Fitting a nanobody to the cytochrome b6-f iron-sulfur subunit

The site on this target, the cytochrome b6-f complex iron-sulfur subunit from Erysipelotrichales, poses a problem of mixed chemistry. Its strands display tyrosines and aliphatic side chains alongside lysines and arginines. A binder has to cover the nonpolar surface while leaving the charged groups with water or a suitable partner.

The target sequence is: MIKNRILATKELKLNCNQGKVIRYQGRLVAIYKDSQKRYFYFSPYCPHLKCVIEFNEKDQTWNCPCHGSIFDCYGHLVSGPSTKPLKRY

The starting nanobody, of 121 residues, is: ELQLVESGGGLVQAGGSLTVSCAASGFTFSDYAMGWSRQAPGKERELVAGIFPGGVTRYADTVKGRFTISRDNAKNTLYLQMNSLKPEDTAMYYCARLQPDASDSFVADYWGQGTQVTVSG

The predicted pose of the binder on its target:
């Protein structure tokens, strides 16, 4: 029982239906937590020109702030200028 | 119900190679980041390799270039191929299911009983 417990130094504060970009060992990762508490991991870099994406909770989309590419919460392309989806990790 | 069962450990000479495996059950393996931690006698447990559900890998500097983590989502199995083994790699190796942390780390929410790897010089 004790061996299977979470050994966390800090707690991730991510509610269901939320996405966030976090840092891991100096590198970024985009994380989405869905209503079933499942985690999905993406490159945080827009495929167009590598700007760091942001999550829009109202629209449930990942948005590139540089040129306006939009991806759904699971990383599928919604609108350009990107021509590719977010890379799933 | 949730189980992580490591296997494949043993005695190996320095410079040698070994693959350890982890059989996962009781959860949807393909949804989780997974990793290998190790603990040598008298030392803290350290995460040496991690793999995201989509196959992207991360390694501790102490094993980078020598160890390869991989997963087979169809078989619910995690692997660690260890090459160019050193006596310093001697440790109990634990399969870990990982969850994200708000900081620069991932944390294990489950791990198994471990498999011993002993590297003789």

Numbering runs sequentially along each chain and follows no antibody scheme. All structures and outcomes here are computed, and none comes from an experiment.

At the start, the binder's CDR1 and CDR2 loops meet target Y41, and CDR2 also reaches target Y24, R27, V29 and Y89. CDR3 lies across the strands and the target's N-terminal loop. Each step makes one or more replacements in the parent sequence, meaning the best binder so far, and is compared with it.

Step 1 makes the replacement D104G in CDR3, where the aspartate only grazes target R23 and Y24. The variant ranks about the same, so the parent sequence stays. Glycine also makes little contact, while binder Q99 gains packing on target Y39 and binder P100 a backbone hydrogen bond with target L12. The aspartate seems to contribute little in this setting.

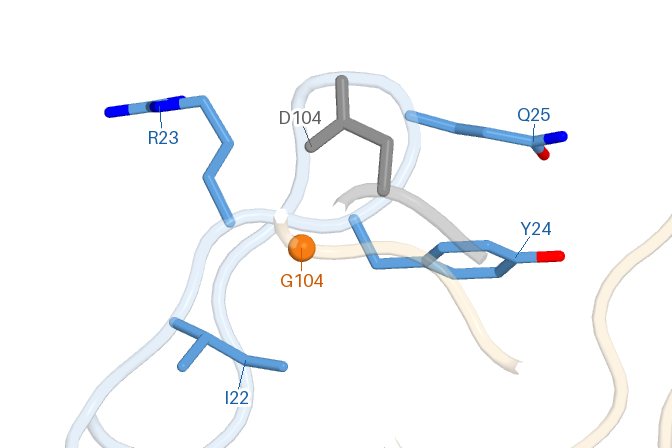
D104G is shown near target I22, R23, Y24 and Q25, with the old side chain gray, the new residue orange and the target blue. Dashes in these pictures mark polar contacts in a single prediction; only those that persist from model to model count as bonds in the text.

Step 2 combines F52Y, A102Y and S103W. In CDR2, F52 rests on target V29, Y41 and Y89, while the two CDR3 residues skim the loop around target K10. The result is a poorer predicted binder and is set aside. No reliable pose emerges, so any reason is tentative: a hydroxyl may suit the nonpolar contact badly, or the two new aromatic side chains may crowd the loop.

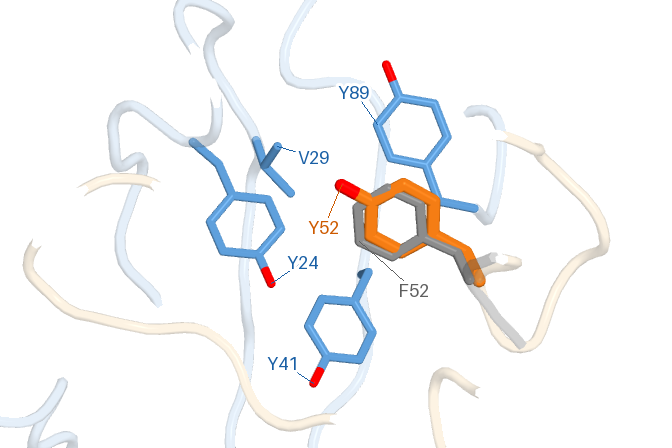
F52Y is shown with target Y24, V29, Y41 and Y89.

Step 3 brings A33V, D101W and D104Y. A33 in CDR1 touches target Y41, D101 brushes target T9 through L12, and D104 lies at the edge of target R23 and Y24. This combination ranks worse. Its placement is uncertain, though trading two soluble carboxylates for large rings could disturb CDR3.

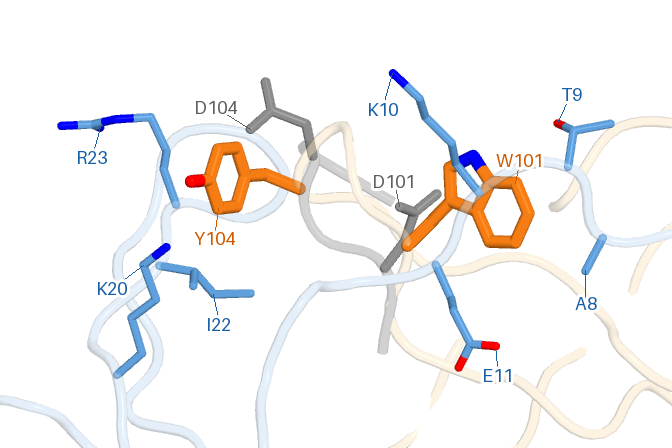
D104Y and D101W are shown with target A8 through E11, K20, I22 and R23.

Step 4 makes A33L alone, again changing the alanine that meets target Y41. The replacement is predicted to boost binding and enters the parent sequence. Leucine has the same partner, and its longer side chain probably covers the tyrosine ring better than a methyl group can. The earlier valine is shorter and came with other replacements, so its result does not contradict this reading.

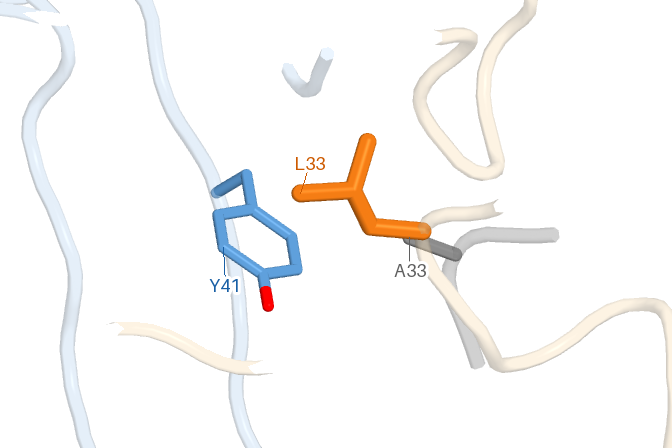
A33L is shown beside target Y41.

Step 5 introduces Y59T, P100L and D109Q. P100 sits against target I31 and Y39, Y59 just reaches target Q25, and D109 has no lasting partner. The variant is expected to be a much weaker binder and cannot be placed with confidence. Proline restricts the backbone, so leucine may loosen CDR3 even though it is also nonpolar.

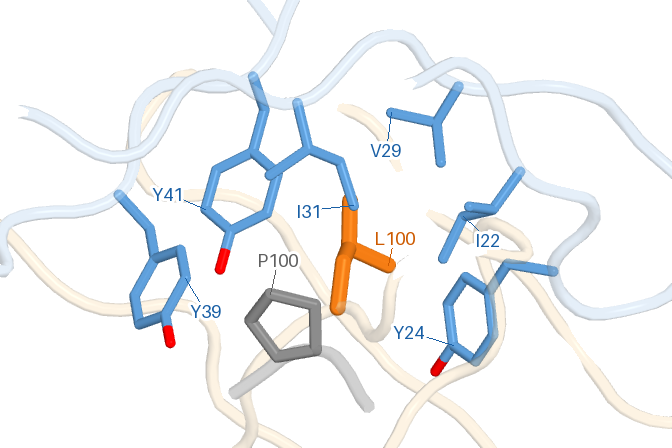
P100L is overlaid on the parent pose among target I22, Y24, V29, I31, Y39 and Y41.

In step 6 the replacements are F52N, P53F and A102D. F52 now contacts target Y24, V29, Y41 and Y89, P53 leans on target Y41, and A102 has no regular contact. The variant ranks far worse, with no dependable pose. A small polar amide is probably a poor substitute for a phenyl ring among these tyrosines, and losing the proline may add to the cost.

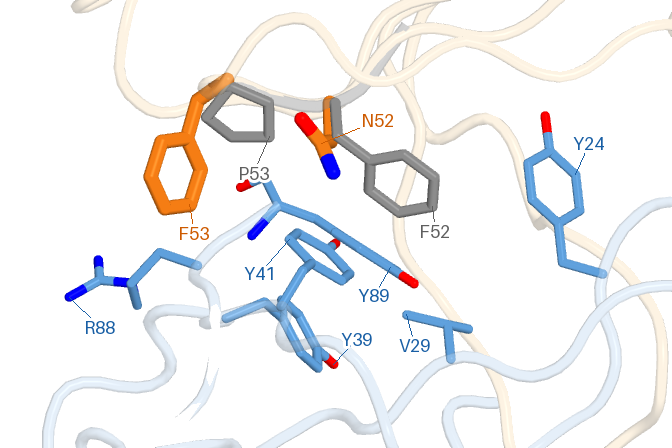
P53F and F52N are overlaid on the parent pose near target Y24, V29, Y41 and Y89.

Step 7 joins P100I, A102L and D109E. Of the three old residues, only the proline holds steadily to the target, at I31 and Y39. The set is predicted to diminish binding sharply and leaves the pose unresolved. As in step 5, a branched hydrocarbon may fail to preserve the loop shape that proline sets.

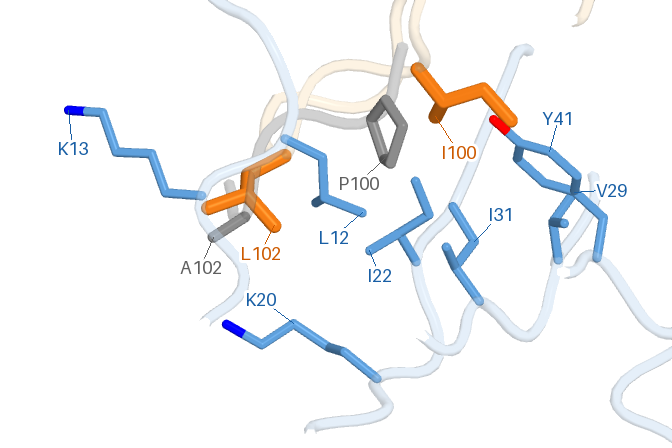
P100I and A102L are shown with target L12, K13, K20, I22, V29, I31 and Y41.

Step 8 makes P53Y, V56K and D101Y. P53 and V56 lie against target Y41 and Y89 respectively, while D101 passes lightly by target E11 and I22. This is a far poorer predicted binder, and no trustworthy contacts are available. Plausible costs are excess bulk at binder position 53 and a positive charge where valine made a nonpolar contact.

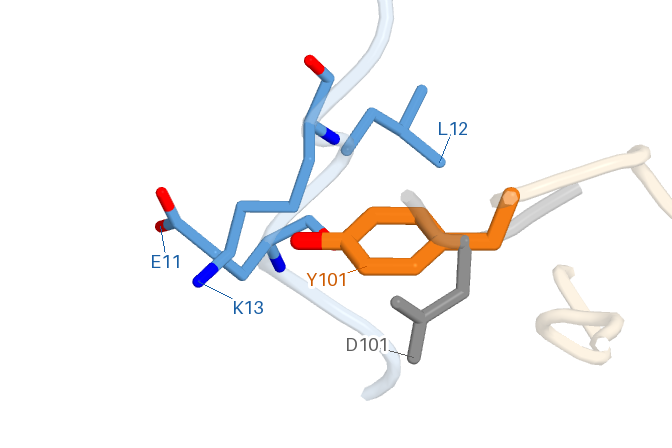
D101Y is overlaid on the parent pose beside target E11, L12 and K13.

Step 9 groups F52Y with V107L and A108N. F52 occupies the patch of target tyrosines around V29, and neither CDR3 residue has a stable partner. The variant is far inferior by the score and has no settled pose. Both variants carrying tyrosine at position 52 have lost ground, which casts suspicion on its hydroxyl without isolating it.

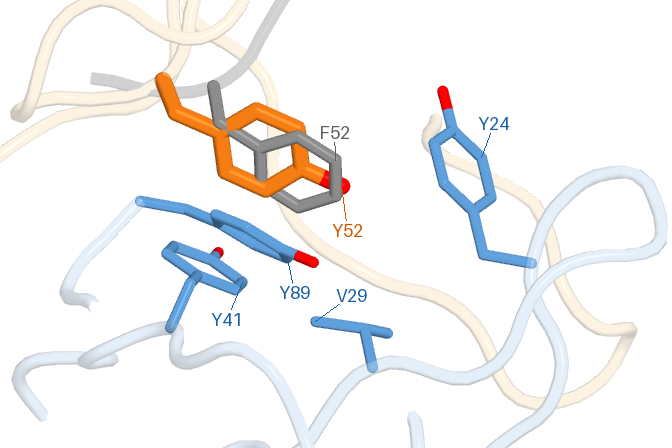
F52Y is drawn among target Y24, V29, Y41 and Y89.

Step 10 applies L33F, F52L and R58H. L33 and F52 share target Y41. R58 in CDR2 lies along target Y24 and R27, close to the latter's like charge, and hydrogen bonds to the backbone of target Y24. The combination ranks far worse. With three contacting residues changed and no clear pose, the loss cannot be assigned to any one of them.

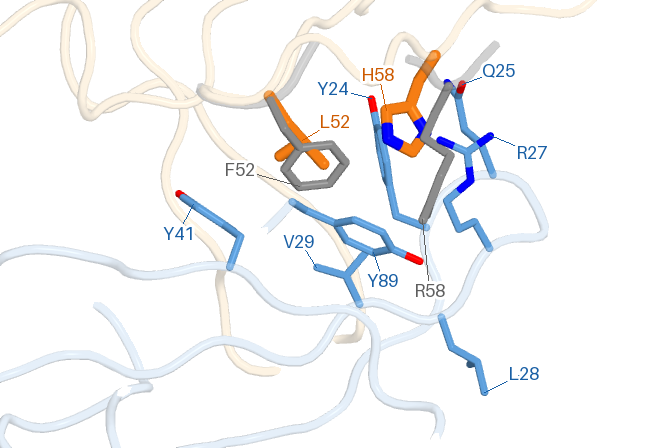
R58H and F52L are shown with target Y24, Q25, R27, L28, V29, Y41 and Y89.

Step 11 combines P100I, D104G and D109E. The proline covers target I31 and Y39, D104 grazes target R23, and D109 has no steady contact. A much weaker binder is expected, and its position is again uncertain. Because D104G alone was neutral in the starting design, losing the proline is the likelier cause, although D109E is not ruled out.

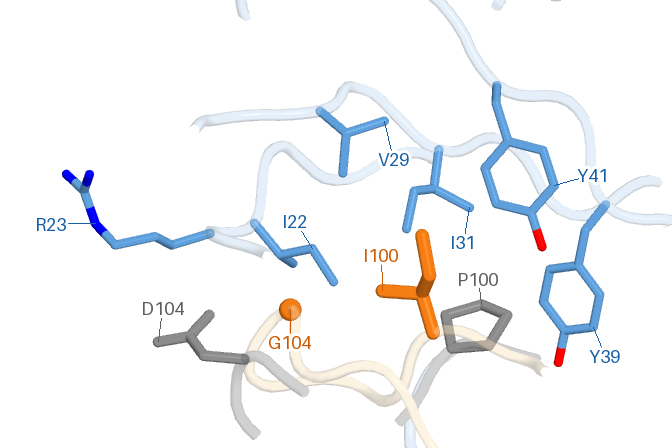
P100I and D104G are overlaid on the parent pose near target I22, R23, V29, I31, Y39 and Y41.

Step 12 makes S105I, F106M and D109A in CDR3. F106 spreads over target I22, Y24, V29, I31 and Y41, S105 brushes target I22 and R23, and D109 lacks a partner. The variant ranks better, and all three replacements pass into the parent sequence.

M106 touches only target Y24, neither I105 nor A109 makes a lasting contact, and binder L47 loses its packing on target Y24. However, binder D104 now forms a salt bridge with target K20 and rests on target I22, and binder R58 gains a hydrogen bond to the backbone of target R27. The benefit may therefore be indirect, arising from how the loops settle.

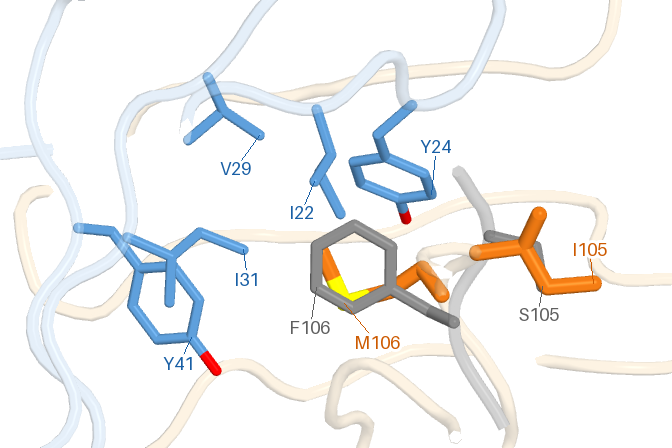
F106M and S105I are shown with target I22, Y24, V29, I31 and Y41.

Step 13 introduces G50F, P100I and A108I. G50 and A108 just reach target Y24 and L7 respectively, and P100 still meets target I31 and Y39. Together they are predicted to diminish binding greatly. Each new side chain finds a partner: F50 on target Y24, I100 on target I22, Y24 and I31, and I108 on target I6. Yet the pose shifts, binder L33 leaves target Y41, and hydrogen bonds from binder L47 and R58 to target Q25 and Y24 disappear. The added bulk seems to displace more useful contacts than it creates.

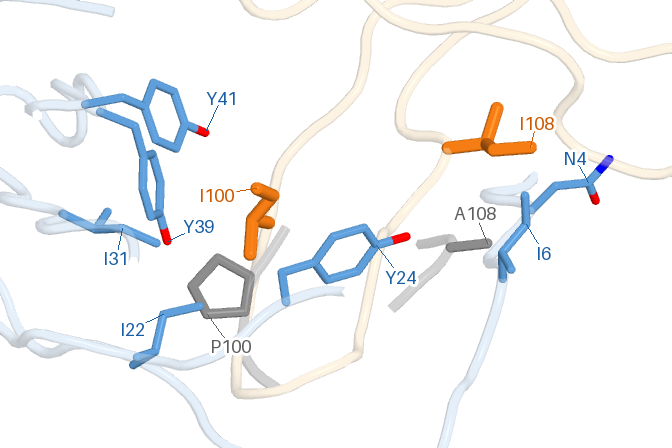
P100I and A108I are shown with target N4, I6, I22, Y24, I31, Y39 and Y41.

Step 14 brings T57Q, A102I and A108L. A102 rests on target L12, while T57 and A108 skim target R27 and L7 respectively. The variant ranks far worse. I102 keeps the alanine's partner, but Q57 and L108 find none. The binder moves, and although its D104 gains contact with target R23, hydrogen bonds to target Y24, Q25 and R27 are lost, which may explain the decline.

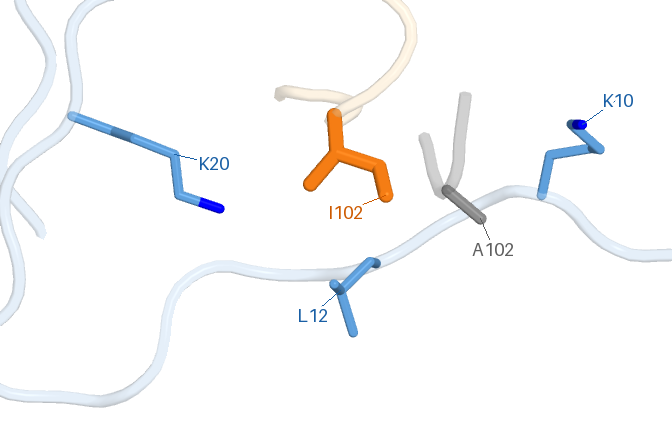
A102I is shown near target K10, L12 and K20, with the parent laid onto the new pose.

In step 15 the replacements are G50N, G54N and A109G. G54 shares a backbone hydrogen bond with target Y89, G50 grazes target Y24, and A109 has no regular contact. The outcome is a far poorer predicted binder with no reliable placement. Glycine allows tight spaces and unusual backbone angles, and CDR2 may depend on either property.

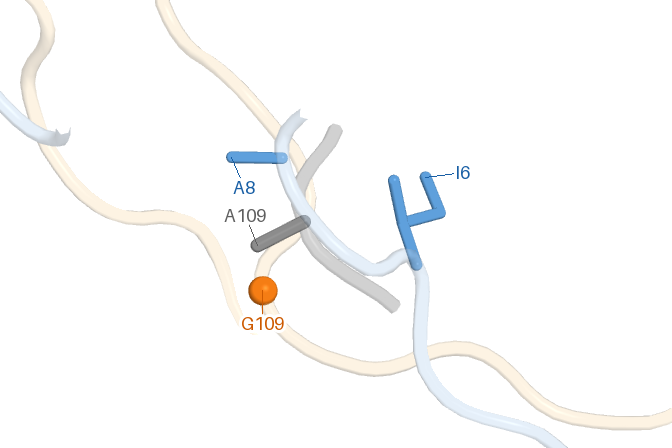
A109G is shown near target I6 and A8.

Step 16 makes D101F, S103E and A109F. D101 and S103 lightly touch target L12 and K10 respectively, and A109 remains without a partner. By the score, the variant is far inferior. No convincing pose is available to explain this, though two extra phenyl rings might change how CDR3 folds.

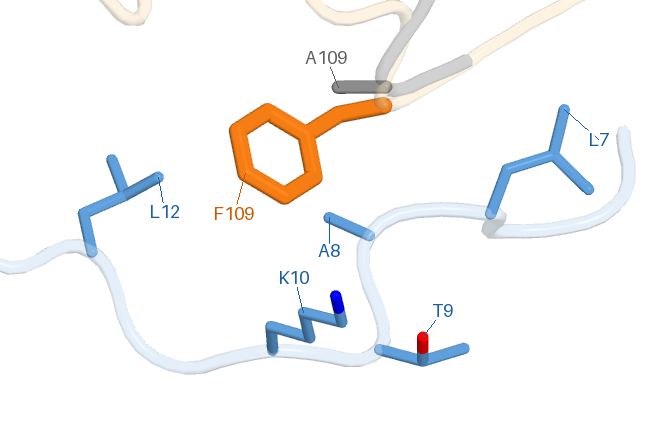
A109F is overlaid on the parent pose beside target L7, A8, T9, K10 and L12.

Step 17 combines R58F with I105S and M106F, the latter two restoring starting residues. R58 lies against target Y24, Q25 and R27 and hydrogen bonds to the backbone of target Y24, R27 and L28. M106 touches target Y24, and I105 has no steady partner. This variant is expected to be a stronger binder and becomes the parent sequence.

In a shifted pose, F58 and S105 both meet target Y24, F106 covers target I22, Y24, I31 and Y41, and binder P100 adds target L12 and Y41. Binder F52 leaves target Y24, and binder L47 loses its hydrogen bond to target Q25. Removing a positive charge beside target R27, together with broader nonpolar packing, may outweigh the lost hydrogen bonds.

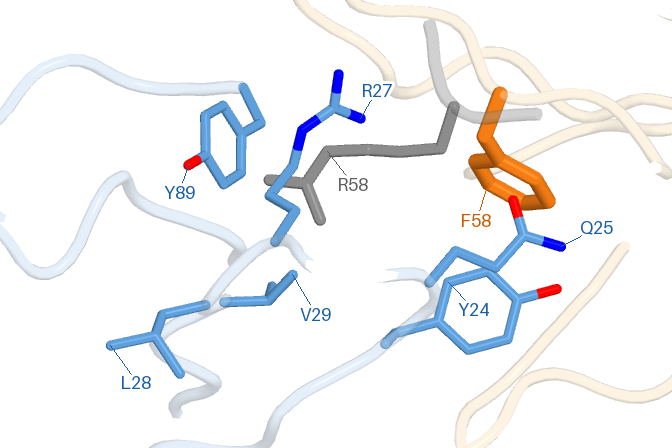
R58F is shown with target Y24, Q25, R27, L28, V29 and Y89.

Step 18 applies F52V, P53T and A109M. F52 contacts target V29, Y41 and Y89, P53 meets target Y41, and A109 brushes target R5, I6 and L7. The variant ranks far worse and cannot be placed reliably. Valine is probably too short to span the surface that the ring covers, and threonine may relax the CDR2 turn.

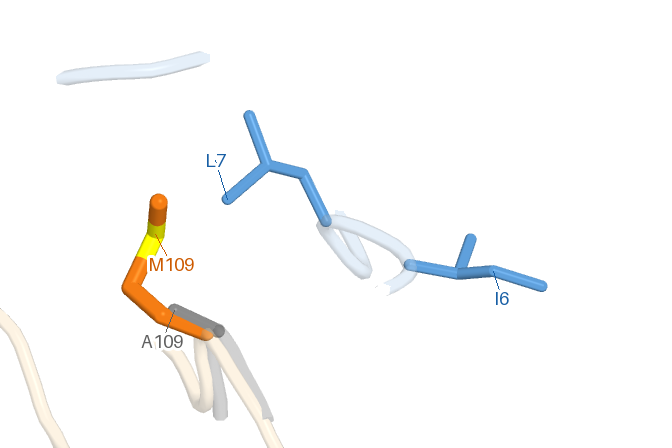
A109M is overlaid on the parent pose near target I6 and L7.

The best design of the series comes from step 17: ELQLVESGGGLVQAGGSLTVSCAASGFTFSDYLMGWSRQAPGKERELVAGIFPGGVTFYADTVKGRFTISRDNAKNTLYLQMNSLKPEDTAMYYCARLQPDASDSFVAAYWGQGTQVTVSG

It differs from the start by A33L, R58F and D109A and ranks far better, with a modelled interface of moderate confidence. Only A33L is tested alone, so the separate contributions of the other two remain unknown.

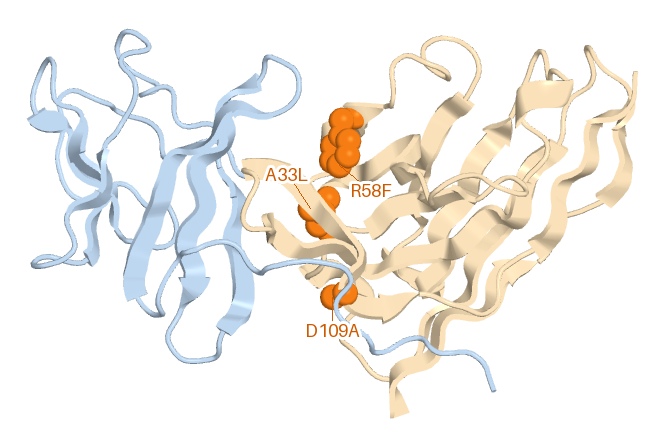
The whole final complex is shown with the target pale blue, the binder pale orange and the side chains that differ from the start as orange spheres.

For this target, the predictions favor nonpolar side chains fitted around its tyrosines. Leucine at binder position 33, phenylalanine at 52 and proline at 53 gather on target Y41. Binder F52 and V56 cover target Y89, while G54 bonds to its backbone. At binder position 58, the best design presents an uncharged ring to target Y24 and avoids a like charge beside target R27.

In CDR3, the predictions favor proline at 100 against target I31 and Y39. Phenylalanine at 106 gives broad coverage of the strands, although methionine is tolerated in one improved variant. The best design also pairs aspartate at 104 with target K20 and keeps a small, neutral alanine at 109.

The changes to avoid are replacing binder F52, P53 or P100, enlarging G50 or A102, and placing an aromatic residue at position 101. Every variant with one of these ranks lower, though always alongside other replacements, so the warnings rest on recurring patterns. Extra bulk is favored where it builds on an existing contact and leaves the neighboring ones in place.